Mutations in an antibody Fv against a bacterial iron-only hydrogenase system regulator

The target, the iron-only hydrogenase system regulator (its residues carry no prefix): MKKIVILGIHITNIVKDAVIVQDILTKFGCSIKTRLGLHDIEEDYTQTKRLILLELSGDEDEMQKLENELLKIEGLEVQKMTF

The starting Fv (heavy chain H: and light chain L:, each numbered sequentially): VH: EVQLVQSGAEVKKPGASVKVSCKASGYTIADYLMHWVRQAPGQGLEWIGGIKPNANFIKYRRKFQGRVTMTADTSTSTVYMELSSLRSEDTAVYYCTRMKYDGRYYYLFYWGQGTLVTVSS VL: DVQVTQSPSSLSASVGDRVTITCRSSQSIDDKMGLSDLSWYLHKPGKAPQLLIYGASNRASGVPDRFSGSGSGTDFTLTISSLQPEDFATYYCLQDWDYPYTFGQGTKVEIK

Backbone model:
């Protein structure tokens, strides 16, 4: 039985949230198989938004805790896809 | 300044529903989880669930699953909690509450004034 | 689910007494960095709960320094070093590490 879990994280204010997001991703690094950062390079250099995709793996309880911690962050949009 | 102002007290009969509102000011409600906590007379505090509008996230405590619905209206800065199939044990003061961040921790800090819901025949 | 259990359920004390309340979780609520998601609240009838301590040991803004918290893992303590008349209330611990968030059953501090 294989379960693929992807978290989409849209940082709407990177100045405010970047440090805490990185701290959480570091804390839960064992649950993150793949990390992909996306942003539109044709946008203004004053861009404060960033999209991160995480492919999760490992203990389901730890993956859920990662999602729960991200959900606490002001302005952070979090979506989960499960296949 | 963050403020949470709840709707007024309600008296309901068993089997009815109640919808409690929590109007927020001083921040954008879509950006944060809003939690609901209640206290029945003579009982302790009990977490009911939470909603984060911009993440389409809703989580309920299992005992309320199927009876509780949380929604948000970002245009009026208001979060709602609806509890259906009311029983006498649902008589309680209901609070909305939101976390504050200190640079390291998030913790429940901002509280509404509470809404008394009385369920009596 | 993570359960937290307070002790004692109630106590009687006089103004000036040192009061200690414990909270025990059914499993560790420390993260891998050693931080604990354990808070303490004061609750009086007719008022919203008031945060006293977060992160096991951090005093919230505006909370008098007679309130202190300690502990890690599964065992946590709230201490009131010199009880004041306004401290007669019910106290709750809360874990917010994992859903569902759970409060202790409460400790009622009554005047002797």
């Amino acid at each position: 039985m294989k379960k693929i879990v992807i978290l989409g994280i849209h940082i709407t204010n990177i100045v405010k949230d970047a440090v805490i997001v990185q701290d959480i991703l570091t804390k839960f690094g064992c649950s993150i198989k793949t990390r992909l950062g996306l942003h539109d390079i044709e946008e203004d250099y004053t861009q404060t938004k960033r999209l991160i995709l995480l492919e999760l793996s490992g203990d389901e309880d730890e993956m859920q805790k990662l999602e729960n911690e991200l959900l606490k962050i002001e302005g952070l949009e979090v979506q989960k896809m499960t296949f | 300044e963050v403020q949470l102002v709840q709707s007024g007290a309600e008296v309901k009969k068993p089997g009815a529903s109640v919808k409690v509102s929590c109007k927020a000011s001083g921040y954008t409600i879509a950006d944060y989880l809003m939690h609901w906590v209640r206290q029945a007379p003579g009982q302790g505090l009990e977490w009911i669930g939470g909603i984060k509008p911009n993440a389409n996230f809703i989580k309920y405590r299992r005992k309320f699953q199927g009876r509780v619905t949380m929604t948000a209206d970002t245009s009026t800065s208001t979060v709602y909690m609806e509890l259906s199939s009311l029983r006498s044990e649902d008589t309680a003061v209901y609070y909305c509450t939101r976390m504050k961040y200190d640079g390291r921790y998030y913790y429940l800090f901002y509280w509404g004034q509470g809404t008394l819901v009385t369920v009596s025949s | 689910d993570v359960q937290v259990t307070q002790s004692p359920s109630s106590l009687s004390a006089s103004v000036g007494d040192r009061v200690t309340i414990t909270c025990r979780s059914s499993q560790s609520i420390d993260d891998k960095m050693g931080l604990s998601d354990l808070s303490w609240y004061l609750h009086k009838p007719g008022k919203a709960p008031q945060l006293l301590i977060y992160g096991a040991s951090n005093r919230a803004s505006g909370v008098p320094d007679r309130f202190s918290g300690s502990g890690s893992g599964t065992d946590f303590t709230l201490t009131i070093s010199s009880l004041q008349p306004e401290d007669f209330a019910t106290y709750y611990c809360l874990q917010d590490w994992d859903y569902p968030y759970t409060f202790g059953q409460g400790t009622k501090v009554e005047i002797k």

All structures and outcomes here come from computational prediction, not from measurement.

1. Problem: In CDR-H1, H:D31 rests against E74 and G75, shares a backbone hydrogen bond with G75 and holds its negative charge near that of E74. What does H:D31N do? Solution: Predicted binding is reduced, and the starting design stays. The mutant cannot be placed reliably on the target, so the contacts do not explain why removing an apparent repulsion fails to help.

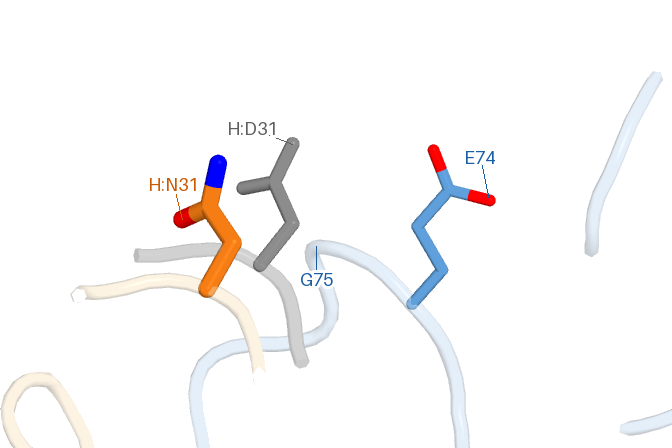
H:D31N beside E74 and G75, with the old side chain in gray, the new one in orange and target residues in blue. Each close-up shows one of several predicted models, with close polar atoms joined by dashes; a bond that most other predictions lack is treated as absent in the text.

2. Problem: H:L33, also in CDR-H1, lies against L71 and K72. How does H:L33F compare with the starting design? Solution: It underperforms in silico and is dropped. No dependable bound structure emerges, though one possibility is that the rigid ring is too large for the space leucine fills.

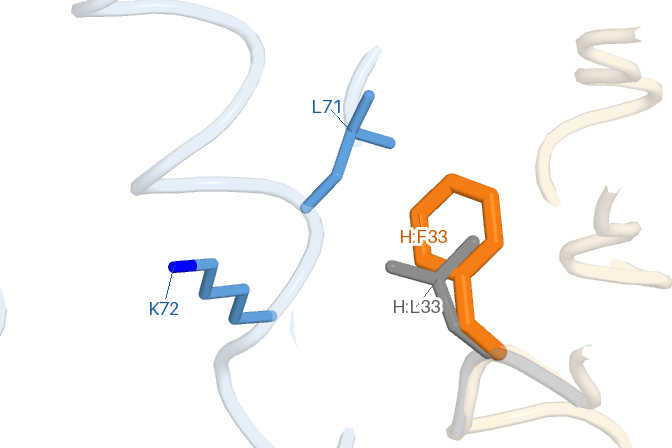
H:L33F laid onto the earlier design's pose, with L71 and K72.

3. Problem: L:D37 in CDR-L1 sits near E69, another acidic residue. What follows from L:D37K? Solution: The mutation is predicted to boost binding and is carried forward. Lysine forms a salt bridge with E69, and turning repulsion into attraction probably outweighs its closeness to the positive K72. Elsewhere, L:K32 meets F28 and L:W97 meets E69, while L:D98 loses a hydrogen bond to N68.

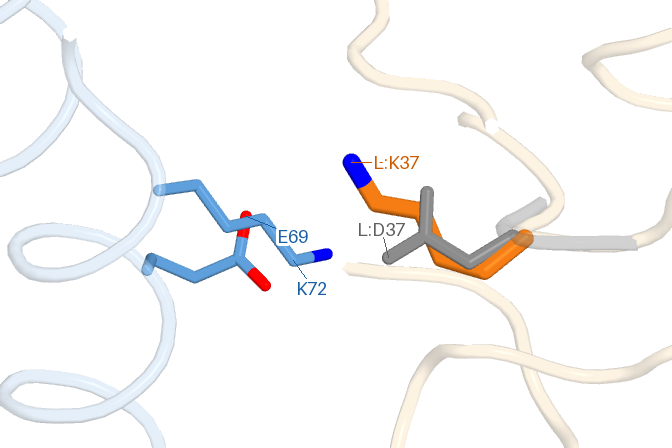
L:D37K with the target's E69 and K72.

4. Problem: The ring of H:Y101 in CDR-H3 touches I20. How does H:Y101Q fare? Solution: It comes out ahead in the prediction and becomes the best design so far. Glutamine settles against I73 and E74, forming hydrogen bonds with E74 that involve each residue's backbone. E74 also gains a salt bridge with H:R98, while losing its hydrogen bond to H:Y32 and its closeness to H:D31. Better polar pairing around E74 is the likely benefit.

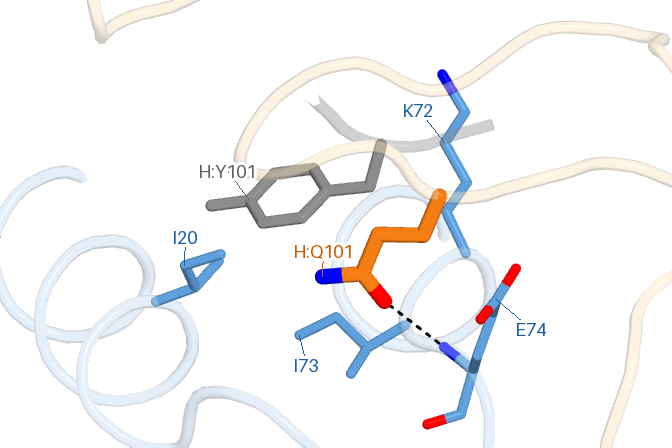
H:Y101Q among I20, K72, I73 and E74.

5. Problem: H:Y106 in CDR-H3 now leans on K72 and I73. What is the effect of H:Y106D? Solution: The mutant is far less likely to bind, by the model, and tyrosine stays. Aspartate makes a salt bridge with K72, but gives up I73 and sits near the negative E69, and H:R104 loses touch with I20. The new ion pair apparently cannot replace the ring's broad contact.

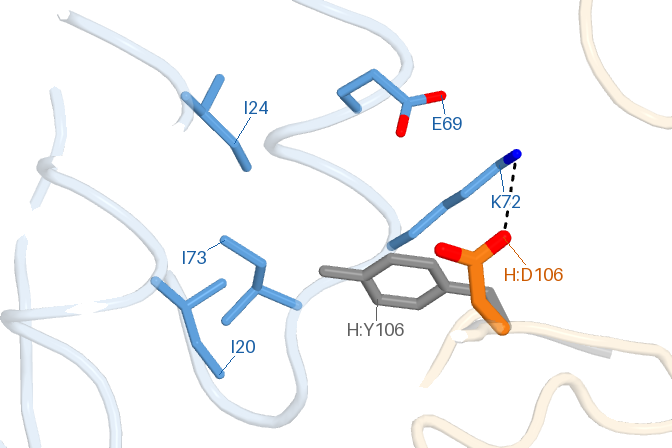
H:Y106D with I20, I24, E69, K72 and I73.

6. Problem: The methyl group of H:A55 in CDR-H2 is a very small side chain, and the residue contacts V78. What happens with H:A55I? Solution: This mutation is predicted to diminish binding and is not kept. Isoleucine touches L71, E77 and V78, and its backbone bonds to Q79. However, H:K52 no longer rests against L71, and H:N54 and H:N56 lose their hydrogen bonds to Q79, which suggests that the added bulk displaces its neighbours.

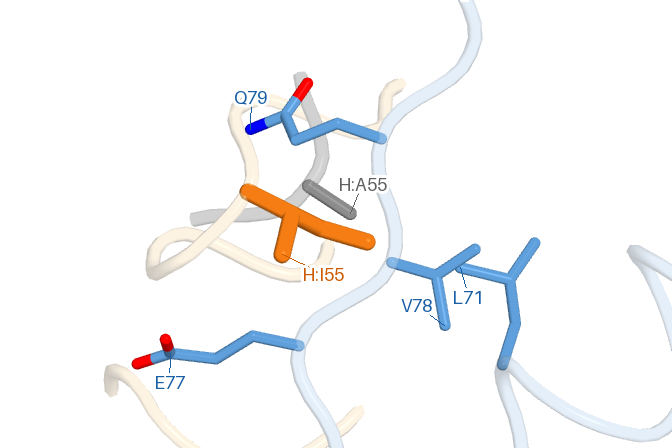
H:A55I next to L71, E77, V78 and Q79.

7. Problem: H:Y106K puts a positive charge in place of the ring that contacts K72 and I73. How does it compare with the best design so far? Solution: It falls far behind in the prediction and is discarded. Its position on the target is uncertain. Losing the ring is a plausible cause, as with aspartate, and repulsion from K72 may add to it.

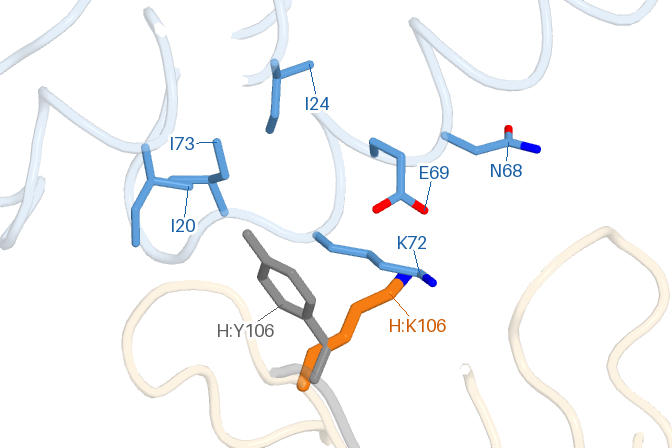
H:Y106K laid onto the earlier design's pose, with residues including E69, K72 and I73.

8. Problem: H:R104 in CDR-H3 touches I20 and forms a salt bridge with D23, while H:Y106 lies along K72 and I73. What does H:R104L/H:Y106D do? Solution: Predicted binding is greatly reduced, so neither mutation is kept. The model gives no trustworthy arrangement of the complex. Because H:Y106D is very costly alone, this pair says little about H:R104L.

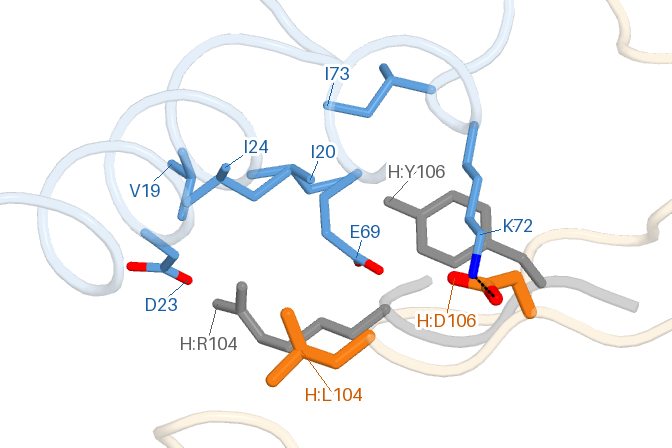
H:R104L/H:Y106D with residues including I20, D23, K72 and I73.

9. Problem: H:Q101 contacts I73 and hydrogen-bonds with E74, and L:M33 in CDR-L1 touches K27. Where does H:Q101L/L:M33F rank? Solution: It underperforms the best design so far in silico and is set aside. Phenylalanine spreads across D23, I24 and K27, but leucine only grazes I20 and E74. The salt bridges from H:R98 to E74 and from L:D96 to K72 disappear. Losing glutamine's hydrogen bonds may be responsible, although the two mutations are not separated here.

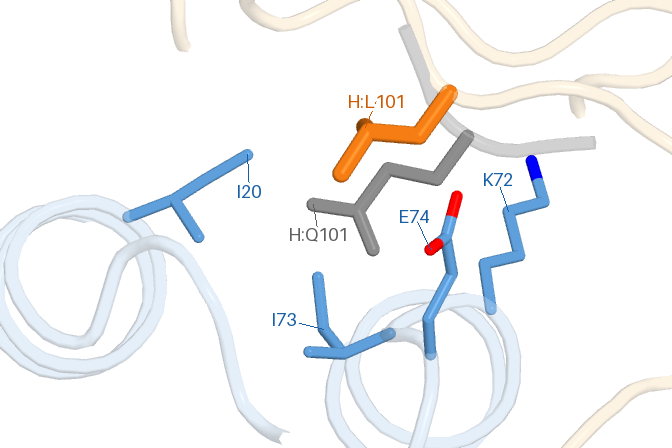
H:Q101L beside I20, K72, I73 and E74.

10. Problem: H:N56 in CDR-H2 hydrogen-bonds to Q79, and L:D96 in CDR-L3 holds K72 through a salt bridge and a backbone hydrogen bond. What comes of H:N56H/L:D96W? Solution: By the model, binding becomes much less likely, and both original residues stay. The bound geometry is unresolved. Tryptophan cannot supply the charge that pairs with K72, but either mutation could contribute to the loss.

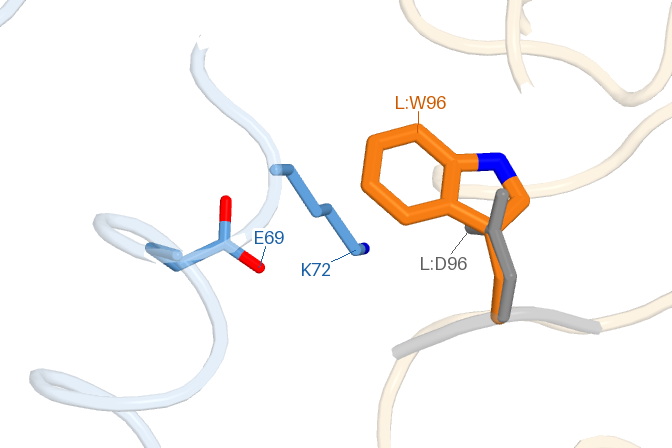
L:D96W laid onto the earlier design's pose, with E69 and K72.

11. Problem: H:Y106E replaces the ring beside K72 and I73 with an acid longer than aspartate. What is the result? Solution: The mutant underperforms by a wide margin in silico, and tyrosine again stays. Glutamate pairs with K72, sits near E69 and misses I73, while H:R104 loses I20. With both acids and lysine faring so poorly, this position seems to need a large uncharged surface.

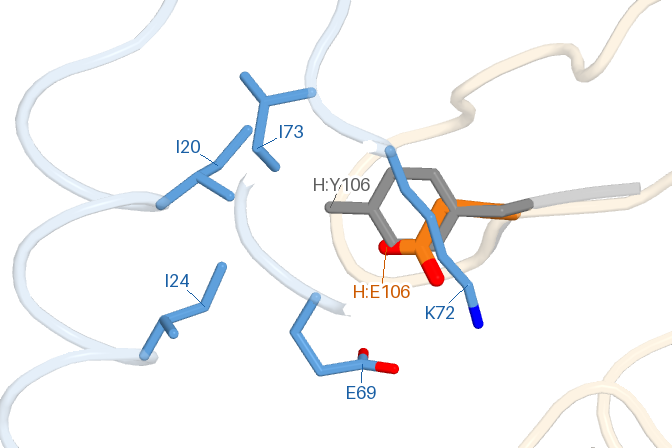
H:Y106E among I20, I24, E69, K72 and I73.

12. Problem: H:F57 in CDR-H2 sits against L71. What does adding a hydroxyl through H:F57Y do? Solution: Predicted binding is essentially unchanged, and phenylalanine is retained. Tyrosine keeps the L71 contact and hydrogen-bonds to E67. Other hydrogen bonds appear, including one from H:K59 to Q64, but those from H:N54 and H:N56 to Q79 vanish. The gains and losses may simply cancel.

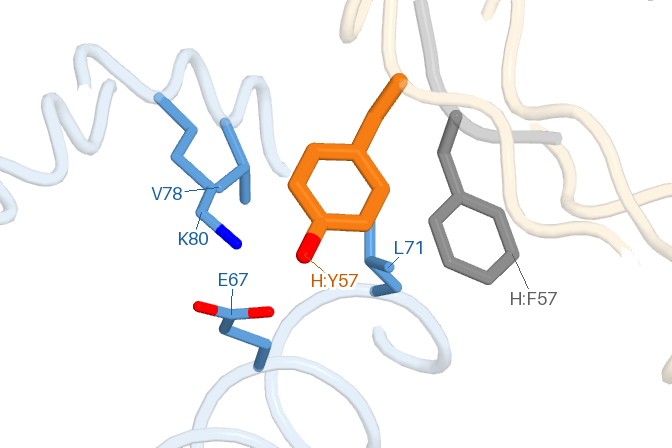
H:F57Y with E67, L71, V78 and K80.

13. Problem: H:K100 in CDR-H3 makes only glancing contact with E74. How does H:K100L fare? Solution: It comes out behind in the prediction, so lysine remains. Leucine is just as marginal a partner for E74, yet H:R104 loses I20 and L:D98 loses a salt bridge with K65. The local contact does not explain the result, which may reflect an indirect change in loop shape.

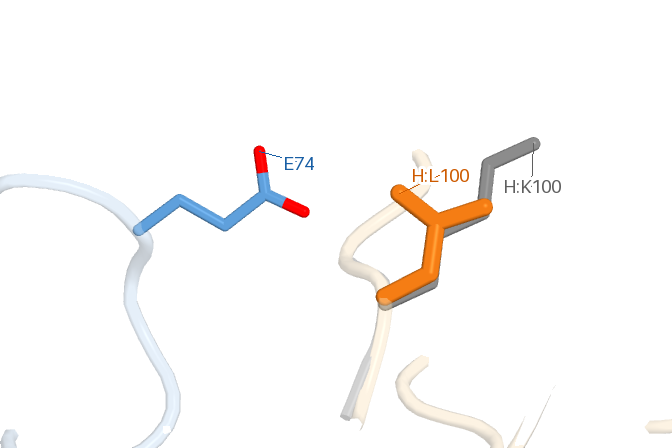
H:K100L near the target's E74.

14. Problem: H:R104 contacts I20 and pairs with the charge of D23, while L:M33 meets K27. What is the effect of H:R104Y/L:M33F? Solution: The mutant outperforms the best design so far in silico, and both mutations are carried forward. Tyrosine lies against I20 and D23, replacing the salt bridge with a hydrogen bond, and phenylalanine covers D23, I24 and K27. H:N56 loses its bond to Q79. Wider coverage of this target helix probably helps, but neither mutation can be credited alone.

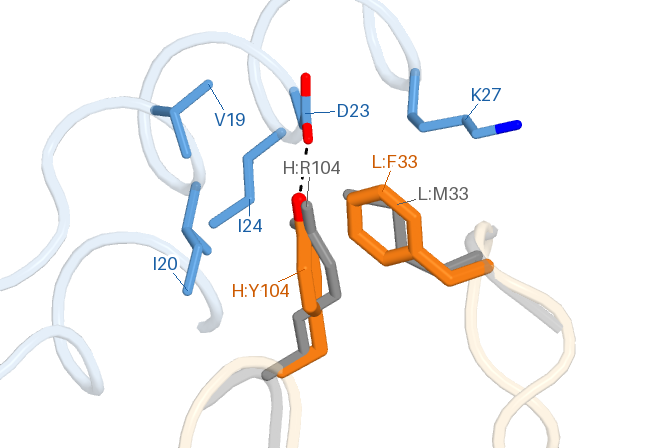
H:R104Y/L:M33F alongside V19, I20, D23, I24 and K27.

15. Problem: H:A55 still rests on V78. What follows from H:A55S? Solution: Predicted binding is improved, and serine is kept. It preserves the contact and adds a hydrogen bond to the backbone of V78. H:N54 now touches E77, H:N56 regains Q79, and H:D31 is no longer near the like charge of E77. Unlike isoleucine, serine seems small enough to add an interaction without crowding the loop.

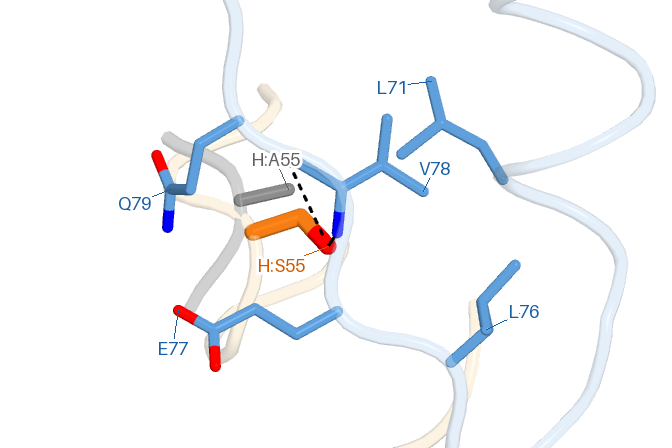
H:A55S with L71, L76, E77, V78 and Q79.

The best design overall carries H:A55S/H:Y101Q/H:R104Y/L:M33F/L:D37K. It comes out far ahead of the starting design in the prediction, and its interface is modelled with confidence.

Its sequence: VH: EVQLVQSGAEVKKPGASVKVSCKASGYTIADYLMHWVRQAPGQGLEWIGGIKPNSNFIKYRRKFQGRVTMTADTSTSTVYMELSSLRSEDTAVYYCTRMKQDGYYYYLFYWGQGTLVTVSS VL: DVQVTQSPSSLSASVGDRVTITCRSSQSIDDKFGLSKLSWYLHKPGKAPQLLIYGASNRASGVPDRFSGSGSGTDFTLTISSLQPEDFATYYCLQDWDYPYTFGQGTKVEIK

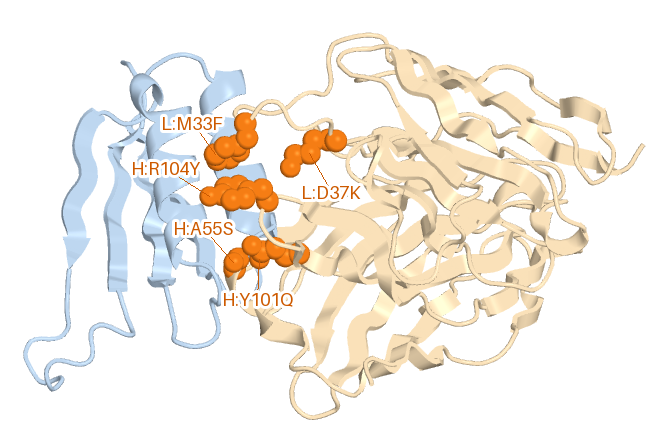
The whole final complex, with the target in pale blue, the binder in pale orange and the side chains that differ from the start as orange spheres.

The predictions favor a binder centred on the target's stretch from L71 to E74. H:L33 and H:F57 cover L71, H:M99 meets K72, and H:K52 hydrogen-bonds to the target backbone. An aromatic residue at H:106, lying over K72 and I73, is strongly preferred to the charged residues tried. At H:101, glutamine's hydrogen bonding with E74 appears to suit the site, while H:57 accepts either phenylalanine or tyrosine.

Around this centre, the favored design matches charges: L:K37 with E69, H:R98 with E74, L:D96 with K72 and L:D98 with K65. Of these, only L:K37 is tested alone. Aromatic residues at H:104 and L:33 are favored as a pair along the helix from I20 to K27, and a small hydrogen-bonding residue at H:55 suits the strand at V78.

The predictions argue most strongly against charge at H:106 and against the combination H:N56H/L:D96W. They also disfavor extra bulk at H:33 or H:55, asparagine at H:31 and leucine at H:100. A new contact or salt bridge is not enough to improve predicted binding when it costs the packing and hydrogen bonds around it.